The target is ferroxidase from Neoptera.

Target sequence: MSTIQITRVIGSLLPAFRNAVSARTIAPPLSRKCTTTSDLDPVQYEKACSETLESLSEYFEEIVEQVDHLKMSDISYGDGVLTVNFGPTYGSYVINRQTPNKQIWLSSPTSGPKRYDFVGDVETENGKWIYRHTGETLHELLQKEIKEIAKTNVDFFKLPFSKAS

Starting nanobody, numbered sequentially along the chain: QVQLQESGGGLVQPGGSLRLSCAASGSSIIFQWMGWYRQPPGKQREWVATIIKQGIATYADSVKGRFAISRDNAKNTVYLQMNDLKPEDTAVYYCNAQGSDIDSWGQGTQVTVSS

Computed backbone of the complex, before any changes:
């Protein structure tokens, strides 16, 4: 019996999140010299997280300024919380620092809440924020969801710590 | 350790309202995220709404404008006000609370919207 905090197949109130049906739905950890979020020191985490959130804030401002149907949007960033309010039609994204876990947490009006772990090297700016269950990165998710909202091409992959998986 | 208890479910007619509550016990920590999911009959569990401890909420498209999530951090409780209920809102509603080392789920409360 595994006790490593991975959800077992128990067949109770965990049906929608039973991902133990097939072991191939859980990606193995990256094996090269990648650092998981739990291995970062606090200074490295703060740098990666702050640069990620600041660059996202700046880019969202650019997008809403250039896209006519999003000009009523409100972008707010402070105290580690980025709020992107696209109005009642498209909803709001909340992207925030989660220092105790060394993560970035996202609440998307399209796909719901996700928690991202950092993988890579902060010193060389070679890293990304990964959603462990699927391997999709934060910037990959934003690339596809924001393209649909903005109705035009966007490029989240030009931002710091944005490498695609 | 942390236990979540939902309440407020029941049978209601279309157009009606219900208010769900979920209280956390076994910890005094204010959770970073609290939220609601639902599982309609024969379907997979789907996200409904999330509220961070700072009070900012996010909603799924299917409930936007009809549902309102709120929280009382002093009581470690999250609420879901459900207005203008429709038959497709019929589901078991689950509370979720997430903190640094915690990802807890309630047992669920049945909401049935039927004439």
């Amino acid at each position: 019996m595994s006790t490593i905090q991975i959800t077992r197949v128990i067949g109770s109130l965990l049906p929608a999140f039973r991902n133990a049906v097939s072991a191939r739905t859980i990606a193995p950890p990256l094996s090269r010299k990648c650092t998981t979020t739990s291995d970062l020191d606090p200074v490295q985490y703060e740098k990666a997280c702050s640069e990620t959130l600041e660059s996202l804030s700046e880019y969202f401002e650019e997008i809403v300024e250039q896209v006519d149907h999003l000009k009523m949007s409100d972008i707010s960033y402070g105290d580690g919380v980025l709020t992107v309010n696209f109005g009642p039609t498209y909803g709001s994204y909340v992207i925030n620092r989660q220092t105790p876990n060394k993560q970035i947490w996202l609440s998307s009006p399209t796909s719901g809440p996700k928690r991202y772990d950092f993988v890579g090297d902060v010193e060389t700016e070679n890293g990304k924020w990964i959603y462990r269950h699927t391997g999709e990165t934060l910037h990959e998710l934003l690339q596809k969801e924001i393209k649909e909202i903005a109705k035009t091409n966007v490029d989240f992959f030009k931002l710091p710590f944005s490498k695609a998986s | 350790q942390v236990q979540l208890q939902e309440s407020g479910g029941g049978l209601v007619q279309p157009g009606g309202s219900l208010r769900l509550s979920c209280a956390a016990s076994g910890s005094s920590i204010i959770f970073q995220w609290m939220g609601w999911y639902r599982q309609p009959p024969g379907k997979q569990r789907e996200w409904v709404a999330t509220i961070i401890k700072q009070g900012i909420a996010t909603y799924a498209d299917s409930v936007k404008g009809r549902f309102a999530i709120s929280r009382d951090n002093a009581k470690n409780t999250v609420y879901l006000q459900m207005n203008d209920l429709k038959p497709e809102d019929t589901a078991v509603y689950y509370c979720n609370a997430q903190g640094s080392d915690i990802d807890s789920w309630g047992q669920g409360t049945q909401v049935t919207v039927s004439s």

All structures and binding effects described here are computed predictions, not experimental measurements.

Q: What happens when the binder's Asp101 changes to Gly and Asp103 to Asn?

A: The predicted effect is strongly negative. Neither aspartate has a firm target contact, but binder Ser100 loses its backbone hydrogen bond to target Asn101. Glycine may loosen the CDR3 loop, and Asn103 removes a potentially useful negative charge near target Arg115.

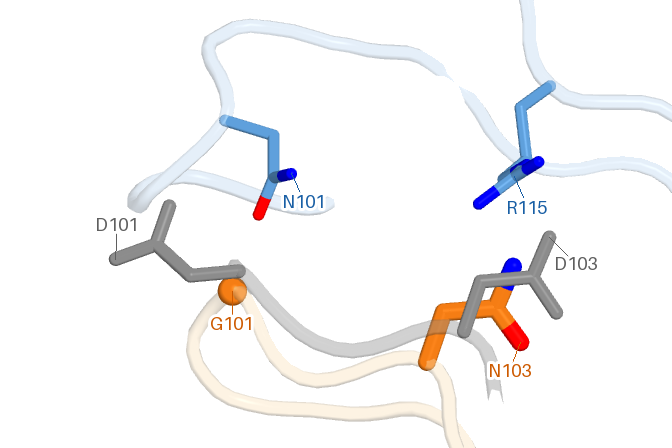
Asp101 to Gly and Asp103 to Asn near target Asn101 and Arg115, with old side chains gray, new ones orange and target residues blue. Throughout, dashed lines are the polar contacts of just the one model drawn; some don't hold up in repeat predictions, and the text doesn't count them.

Q: How does Trp33 to Pro with Gly99 to Asp fare?

A: This design is predicted to be very damaging. Binder Trp33 lies against target Trp105, Leu106 and Pro113, a surface that proline probably cannot cover. The variant cannot be placed reliably, so neither substitution's role is certain.

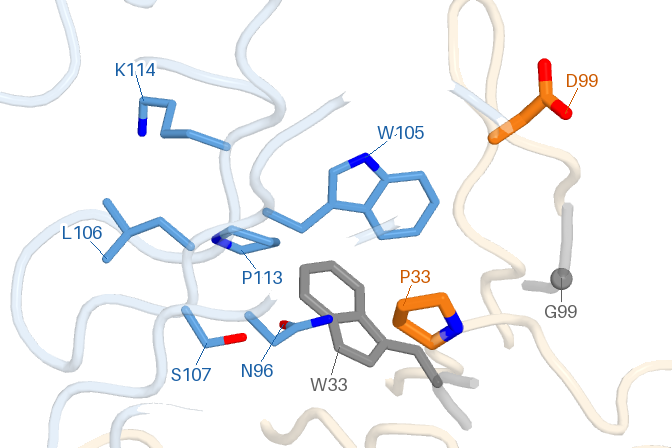
Trp33 to Pro and Gly99 to Asp, with target Trp105, Leu106 and Pro113.

Q: What about Gly99 to Ala and Ser100 to Pro in CDR3?

A: The pair is predicted to boost binding, giving the best design so far. Binder Pro100 keeps serine's contacts with target Pro100 and Asn101, and both new residues form backbone hydrogen bonds to target Arg115. The binder shifts, trading some contacts elsewhere. A stiffer loop may present its backbone more favorably.

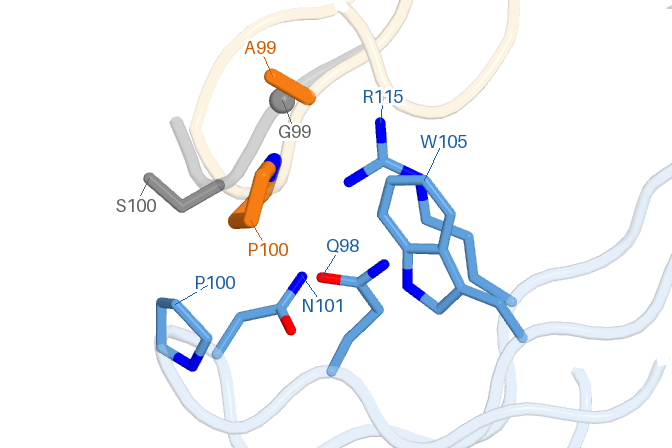
Gly99 to Ala and Ser100 to Pro, with target Pro100, Asn101 and Arg115.

Q: What follows from adding Trp33 to Phe and Thr58 to Asn?

A: The predicted effect is positive, and both are carried forward. The smaller Phe33 retains target Trp105 and Pro113 but releases Lys114 and Arg115. In CDR2, Asn58 keeps the hydrogen bond to target Ser107, adds one to the Ser92 backbone, and meets Ser108 as well as Pro109. Its amide may suit this polar patch, though the gain belongs to the pair. As the binder shifts, its Pro100 loses the bond to target Asn101.

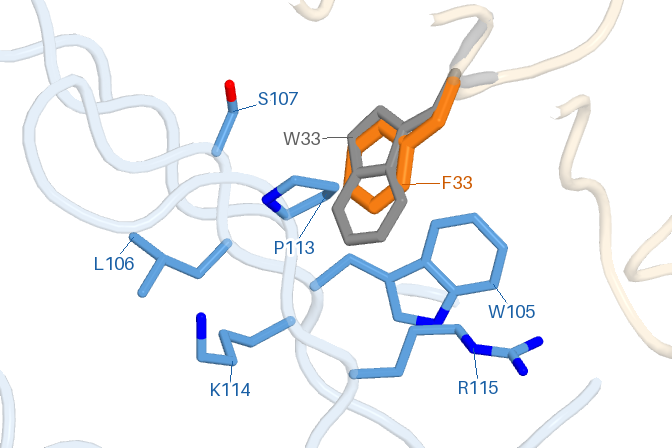
Trp33 to Phe near target Trp105 and Pro113, with the old binder laid onto the new pose.

Q: What is the effect of Ile52 to Val with Pro100 to Gly?

A: Both together are predicted to be tolerated, without gain, so neither is kept. Val52 largely withdraws from target Val94. Gly100 gives up contact with target Pro100 but forms a backbone hydrogen bond to Asn101, while binder Phe33 reaches target Leu106 and Ser107. These losses and gains may cancel.

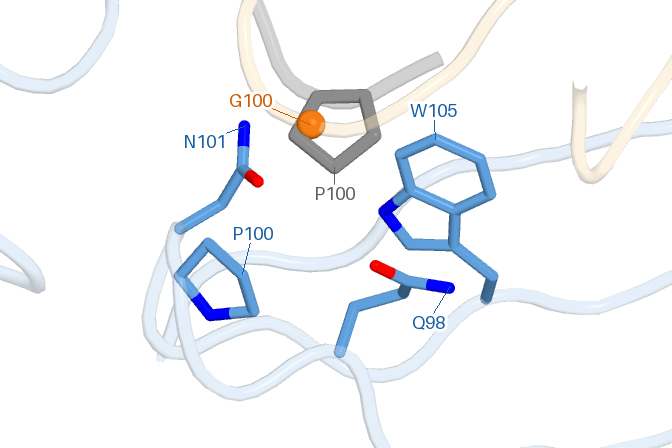
Pro100 to Gly, with target Pro100 and Asn101.

Q: How does CDR2 respond to Asn58 to Asp and Tyr59 to Asp?

A: Binding is predicted to diminish sharply, and no dependable pose emerges. Unlike Asn58, an aspartate side chain cannot donate hydrogen bonds, which may matter at target Ser92 and Ser107. Binder Tyr59 only grazes target Pro109, but two adjacent charges could be costly there.

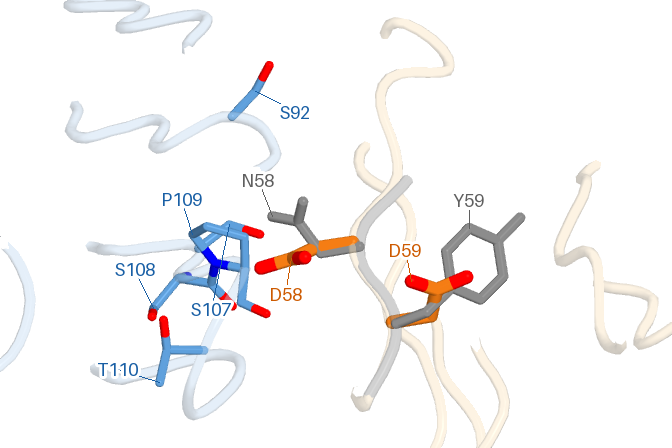
Asn58 to Asp and Tyr59 to Asp laid onto the earlier pose, near target Ser92, Ser107 and Pro109.

Q: What if Thr50 changes to Trp and Ala99 to Trp?

A: A large negative effect is predicted, with the binder's placement uncertain. Thr50 rests against target Pro113, and Ala99 lightly touches target Trp105 and Arg115. One or both sites may lack room for an indole ring.

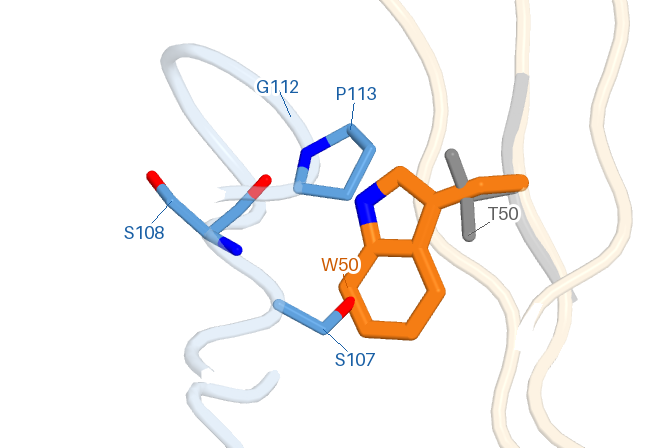
Thr50 to Trp laid onto the earlier pose, near target Ser107 and Pro113.

Q: How do Ile52 to Leu and Ile56 to Leu compare with the best design so far?

A: They are predicted to be highly damaging. Both CDR2 isoleucines contact target Val94. The variant docks differently, with Leu52 still on Val94 but Leu56 only brushing target Asn85 and Ser92. Side-chain shape appears to matter here beyond hydrophobicity.

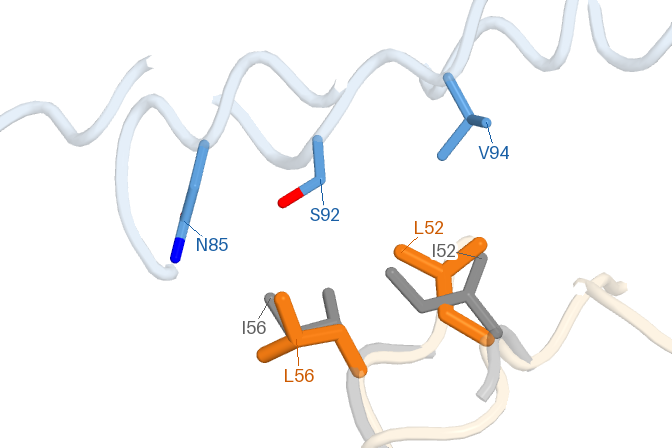
Ile52 to Leu and Ile56 to Leu near target Asn85, Ser92 and Val94, with the old binder laid onto the new pose.

Q: What comes of Phe33 to Gln with Asn96 to Thr?

A: The predicted effect is strongly negative. In a different pose, Gln33 hydrogen-bonds to target Ser107 instead of covering Trp105 and Pro113. Binder position 96 has no stable target contact either way, so the lost ring is the likelier cause, though it is not isolated.

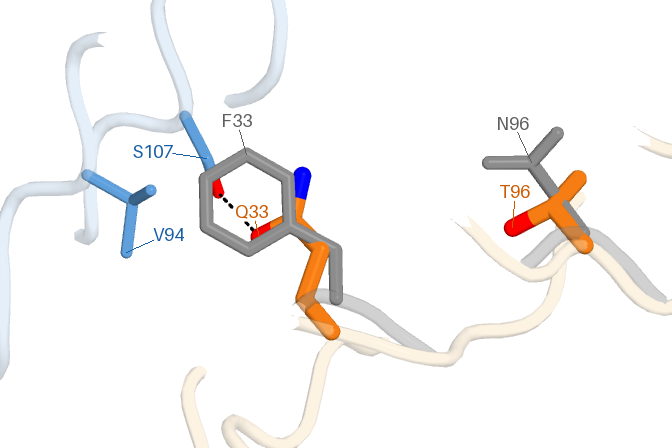
Phe33 to Gln and Asn96 to Thr near target Val94 and Ser107, with the old binder laid onto the new pose.

Q: What happens with Ile29 to Val and Ile52 to Val?

A: This design is predicted to be advantageous and becomes the best design so far. Position 29 in CDR1 makes no lasting target contact, and Val52 loosens its hold on target Val94, so their own contacts do not explain the gain. A shift in pose may: binder Gln32 now hydrogen-bonds to target Asn96, and binder Phe33 reaches target Leu106.

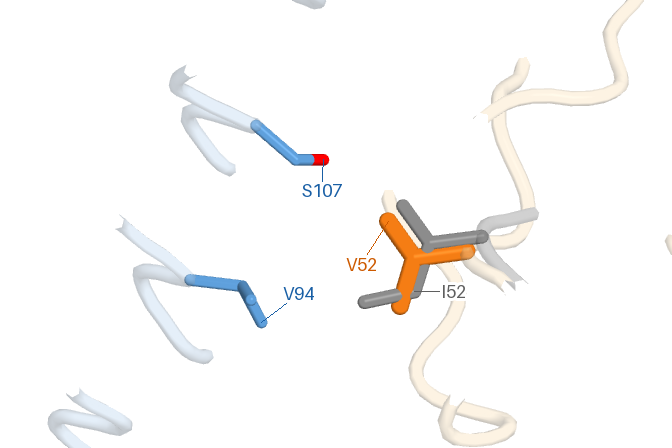
Ile52 to Val, with target Val94 and Ser107.

Q: How does Ile56 to Ser with Asp101 to Tyr fare?

A: The substitutions are predicted to diminish binding greatly. Tyr101 settles against target Pro100 and Asn101 and hydrogen-bonds to the former's backbone, but Ser56 scarcely reaches target Val94. Losing isoleucine's hydrophobic contact may outweigh those additions.

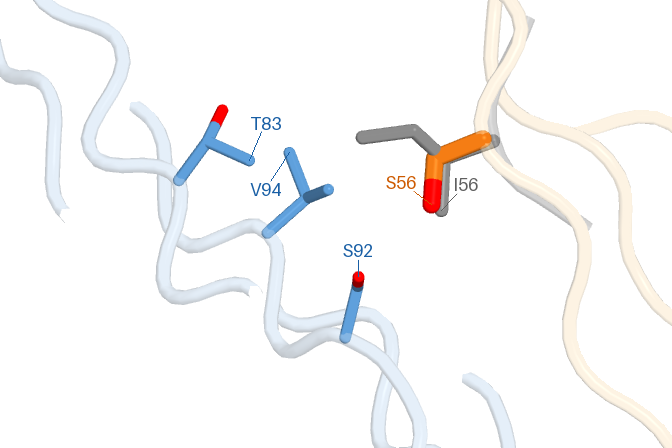
Ile56 to Ser, with target Thr83, Ser92 and Val94.

Q: What about Gln32 to Ser and Gln54 to Gly?

A: The pair is predicted to be very damaging, leaving no trustworthy pose. Serine is probably too short to reproduce Gln32's bond to target Asn96 and contact with Trp105. Binder Gln54 only skims target Val81 and Val94, though glycine could unsettle CDR2.

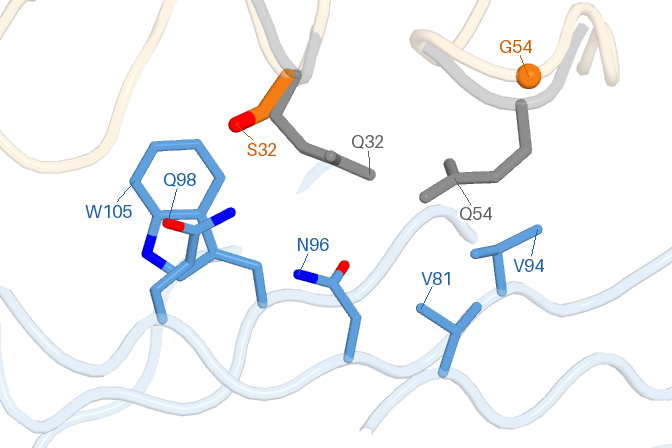
Gln32 to Ser and Gln54 to Gly laid onto the earlier pose, near target Val94, Asn96 and Trp105.

Q: What results from Thr50 to Glu and Asp101 to Thr?

A: The predicted effect is sharply negative, and the docking is unresolved. Glu50 would put a longer, charged side chain beside nonpolar target Pro113, a plausible mismatch. Binder Asp101 only grazes target Asn101, but its replacement may contribute.

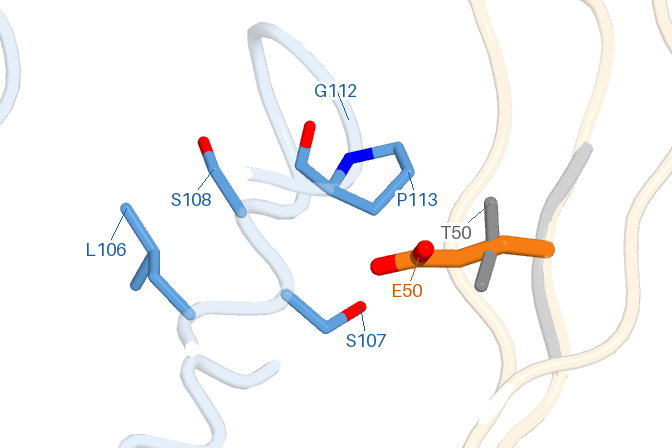
Thr50 to Glu laid onto the earlier pose, near target Gly112 and Pro113.

Q: What if Val52 changes to Ala and Tyr59 to Ile?

A: Predicted binding diminishes steeply. Position 52 loses its light contact with target Val94 and Ser107, as does position 59 with target Pro109. The binder shifts, and its Gln98 loses a hydrogen bond to target Arg115. These peripheral residues may help orient the binder.

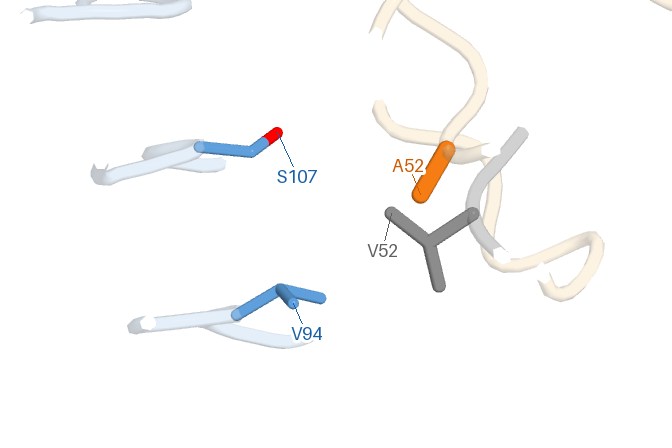
Val52 to Ala, with target Val94 and Ser107.

Q: How do Tyr59 to Phe and Asp103 to Arg affect the design?

A: The predicted effect is about neutral, and the best design so far stands. Phe59 brushes target Pro109 as tyrosine does. Arg103 replaces a salt bridge to target Arg115 with contact between like charges. That contact may offset the repulsion, or the bridge may contribute little.

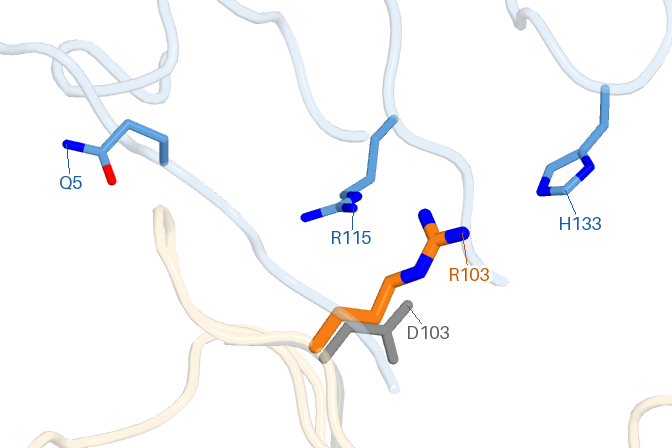
Asp103 to Arg, with target Gln5, Arg115 and His133.

Q: What follows from Gln54 to Met with Asn58 to Leu?

A: This design is predicted to be severely damaging and yields no reliable pose. Leucine cannot make Asn58's side-chain hydrogen bonds to target Ser92 and Ser107. That loss seems more important than the change at peripheral binder position 54, but the two are not separated.

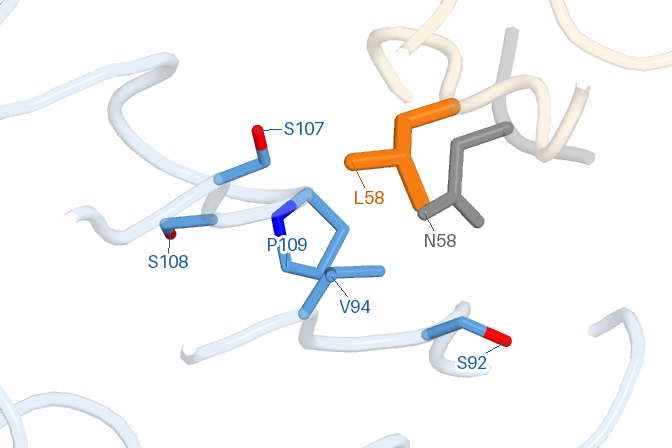
Asn58 to Leu, with target Ser92, Ser107 and Pro109.

Q: What is the effect of Phe33 to Leu with Asp101 to Thr?

A: It is predicted to be strongly negative. Leu33 keeps target Pro113 but loses Trp105 and Leu106, suggesting that an aromatic ring fits better. Thr101 makes no stable contact. Binder Pro100 regains its bond to target Asn101, while binder Gln32 and Asp103 lose their links to target Asn96 and Arg115, respectively.

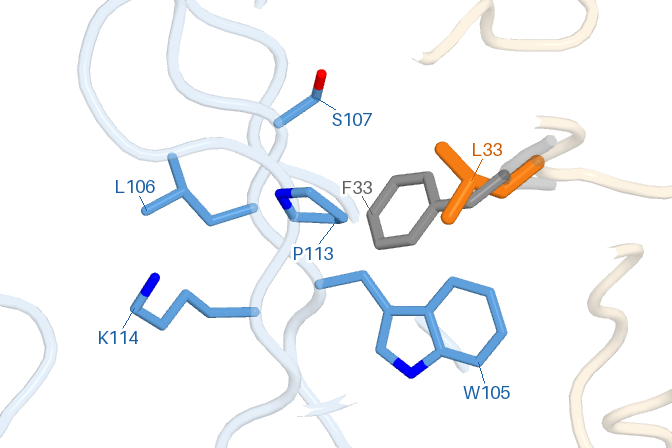
Phe33 to Leu, with target Trp105, Leu106 and Pro113.

The best design overall combines Ile29 to Val, Trp33 to Phe, Ile52 to Val, Thr58 to Asn, Gly99 to Ala and Ser100 to Pro, and is predicted to bind far better than the start.

Final sequence: QVQLQESGGGLVQPGGSLRLSCAASGSSVIFQFMGWYRQPPGKQREWVATIVKQGIANYADSVKGRFAISRDNAKNTVYLQMNDLKPEDTAVYYCNAQAPDIDSWGQGTQVTVSS

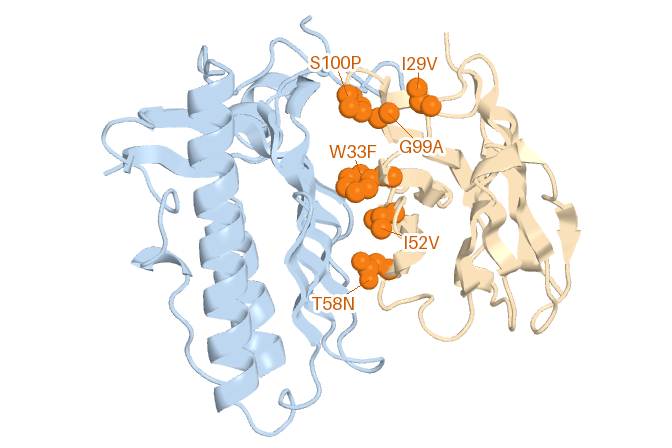
The final complex, with the target pale blue, the binder pale orange and substituted side chains as orange spheres.

Although paired substitutions leave individual roles inferred, the predictions favor an aromatic binder residue 33 over target Trp105, Leu106 and Pro113, with binder Trp47 and a small, uncharged Thr50 also against that proline. They favor binder Ile56 on target Val94, and amides at binder positions 32 and 58, the first bonding to target Asn96 and the second to Ser92 and Ser107. In CDR3, they favor Ala99 and Pro100 alongside binder Gln98, which contacts target Trp105 and Arg115; the salt bridge from binder Asp103 appears dispensable. In the binder, they argue against losing the ring at 33, adding bulk or charge at 50, trimming 32, 56 or 52 to serine or alanine, and placing aspartate or leucine at 58. Every design replacing binder Asp101 also fares poorly.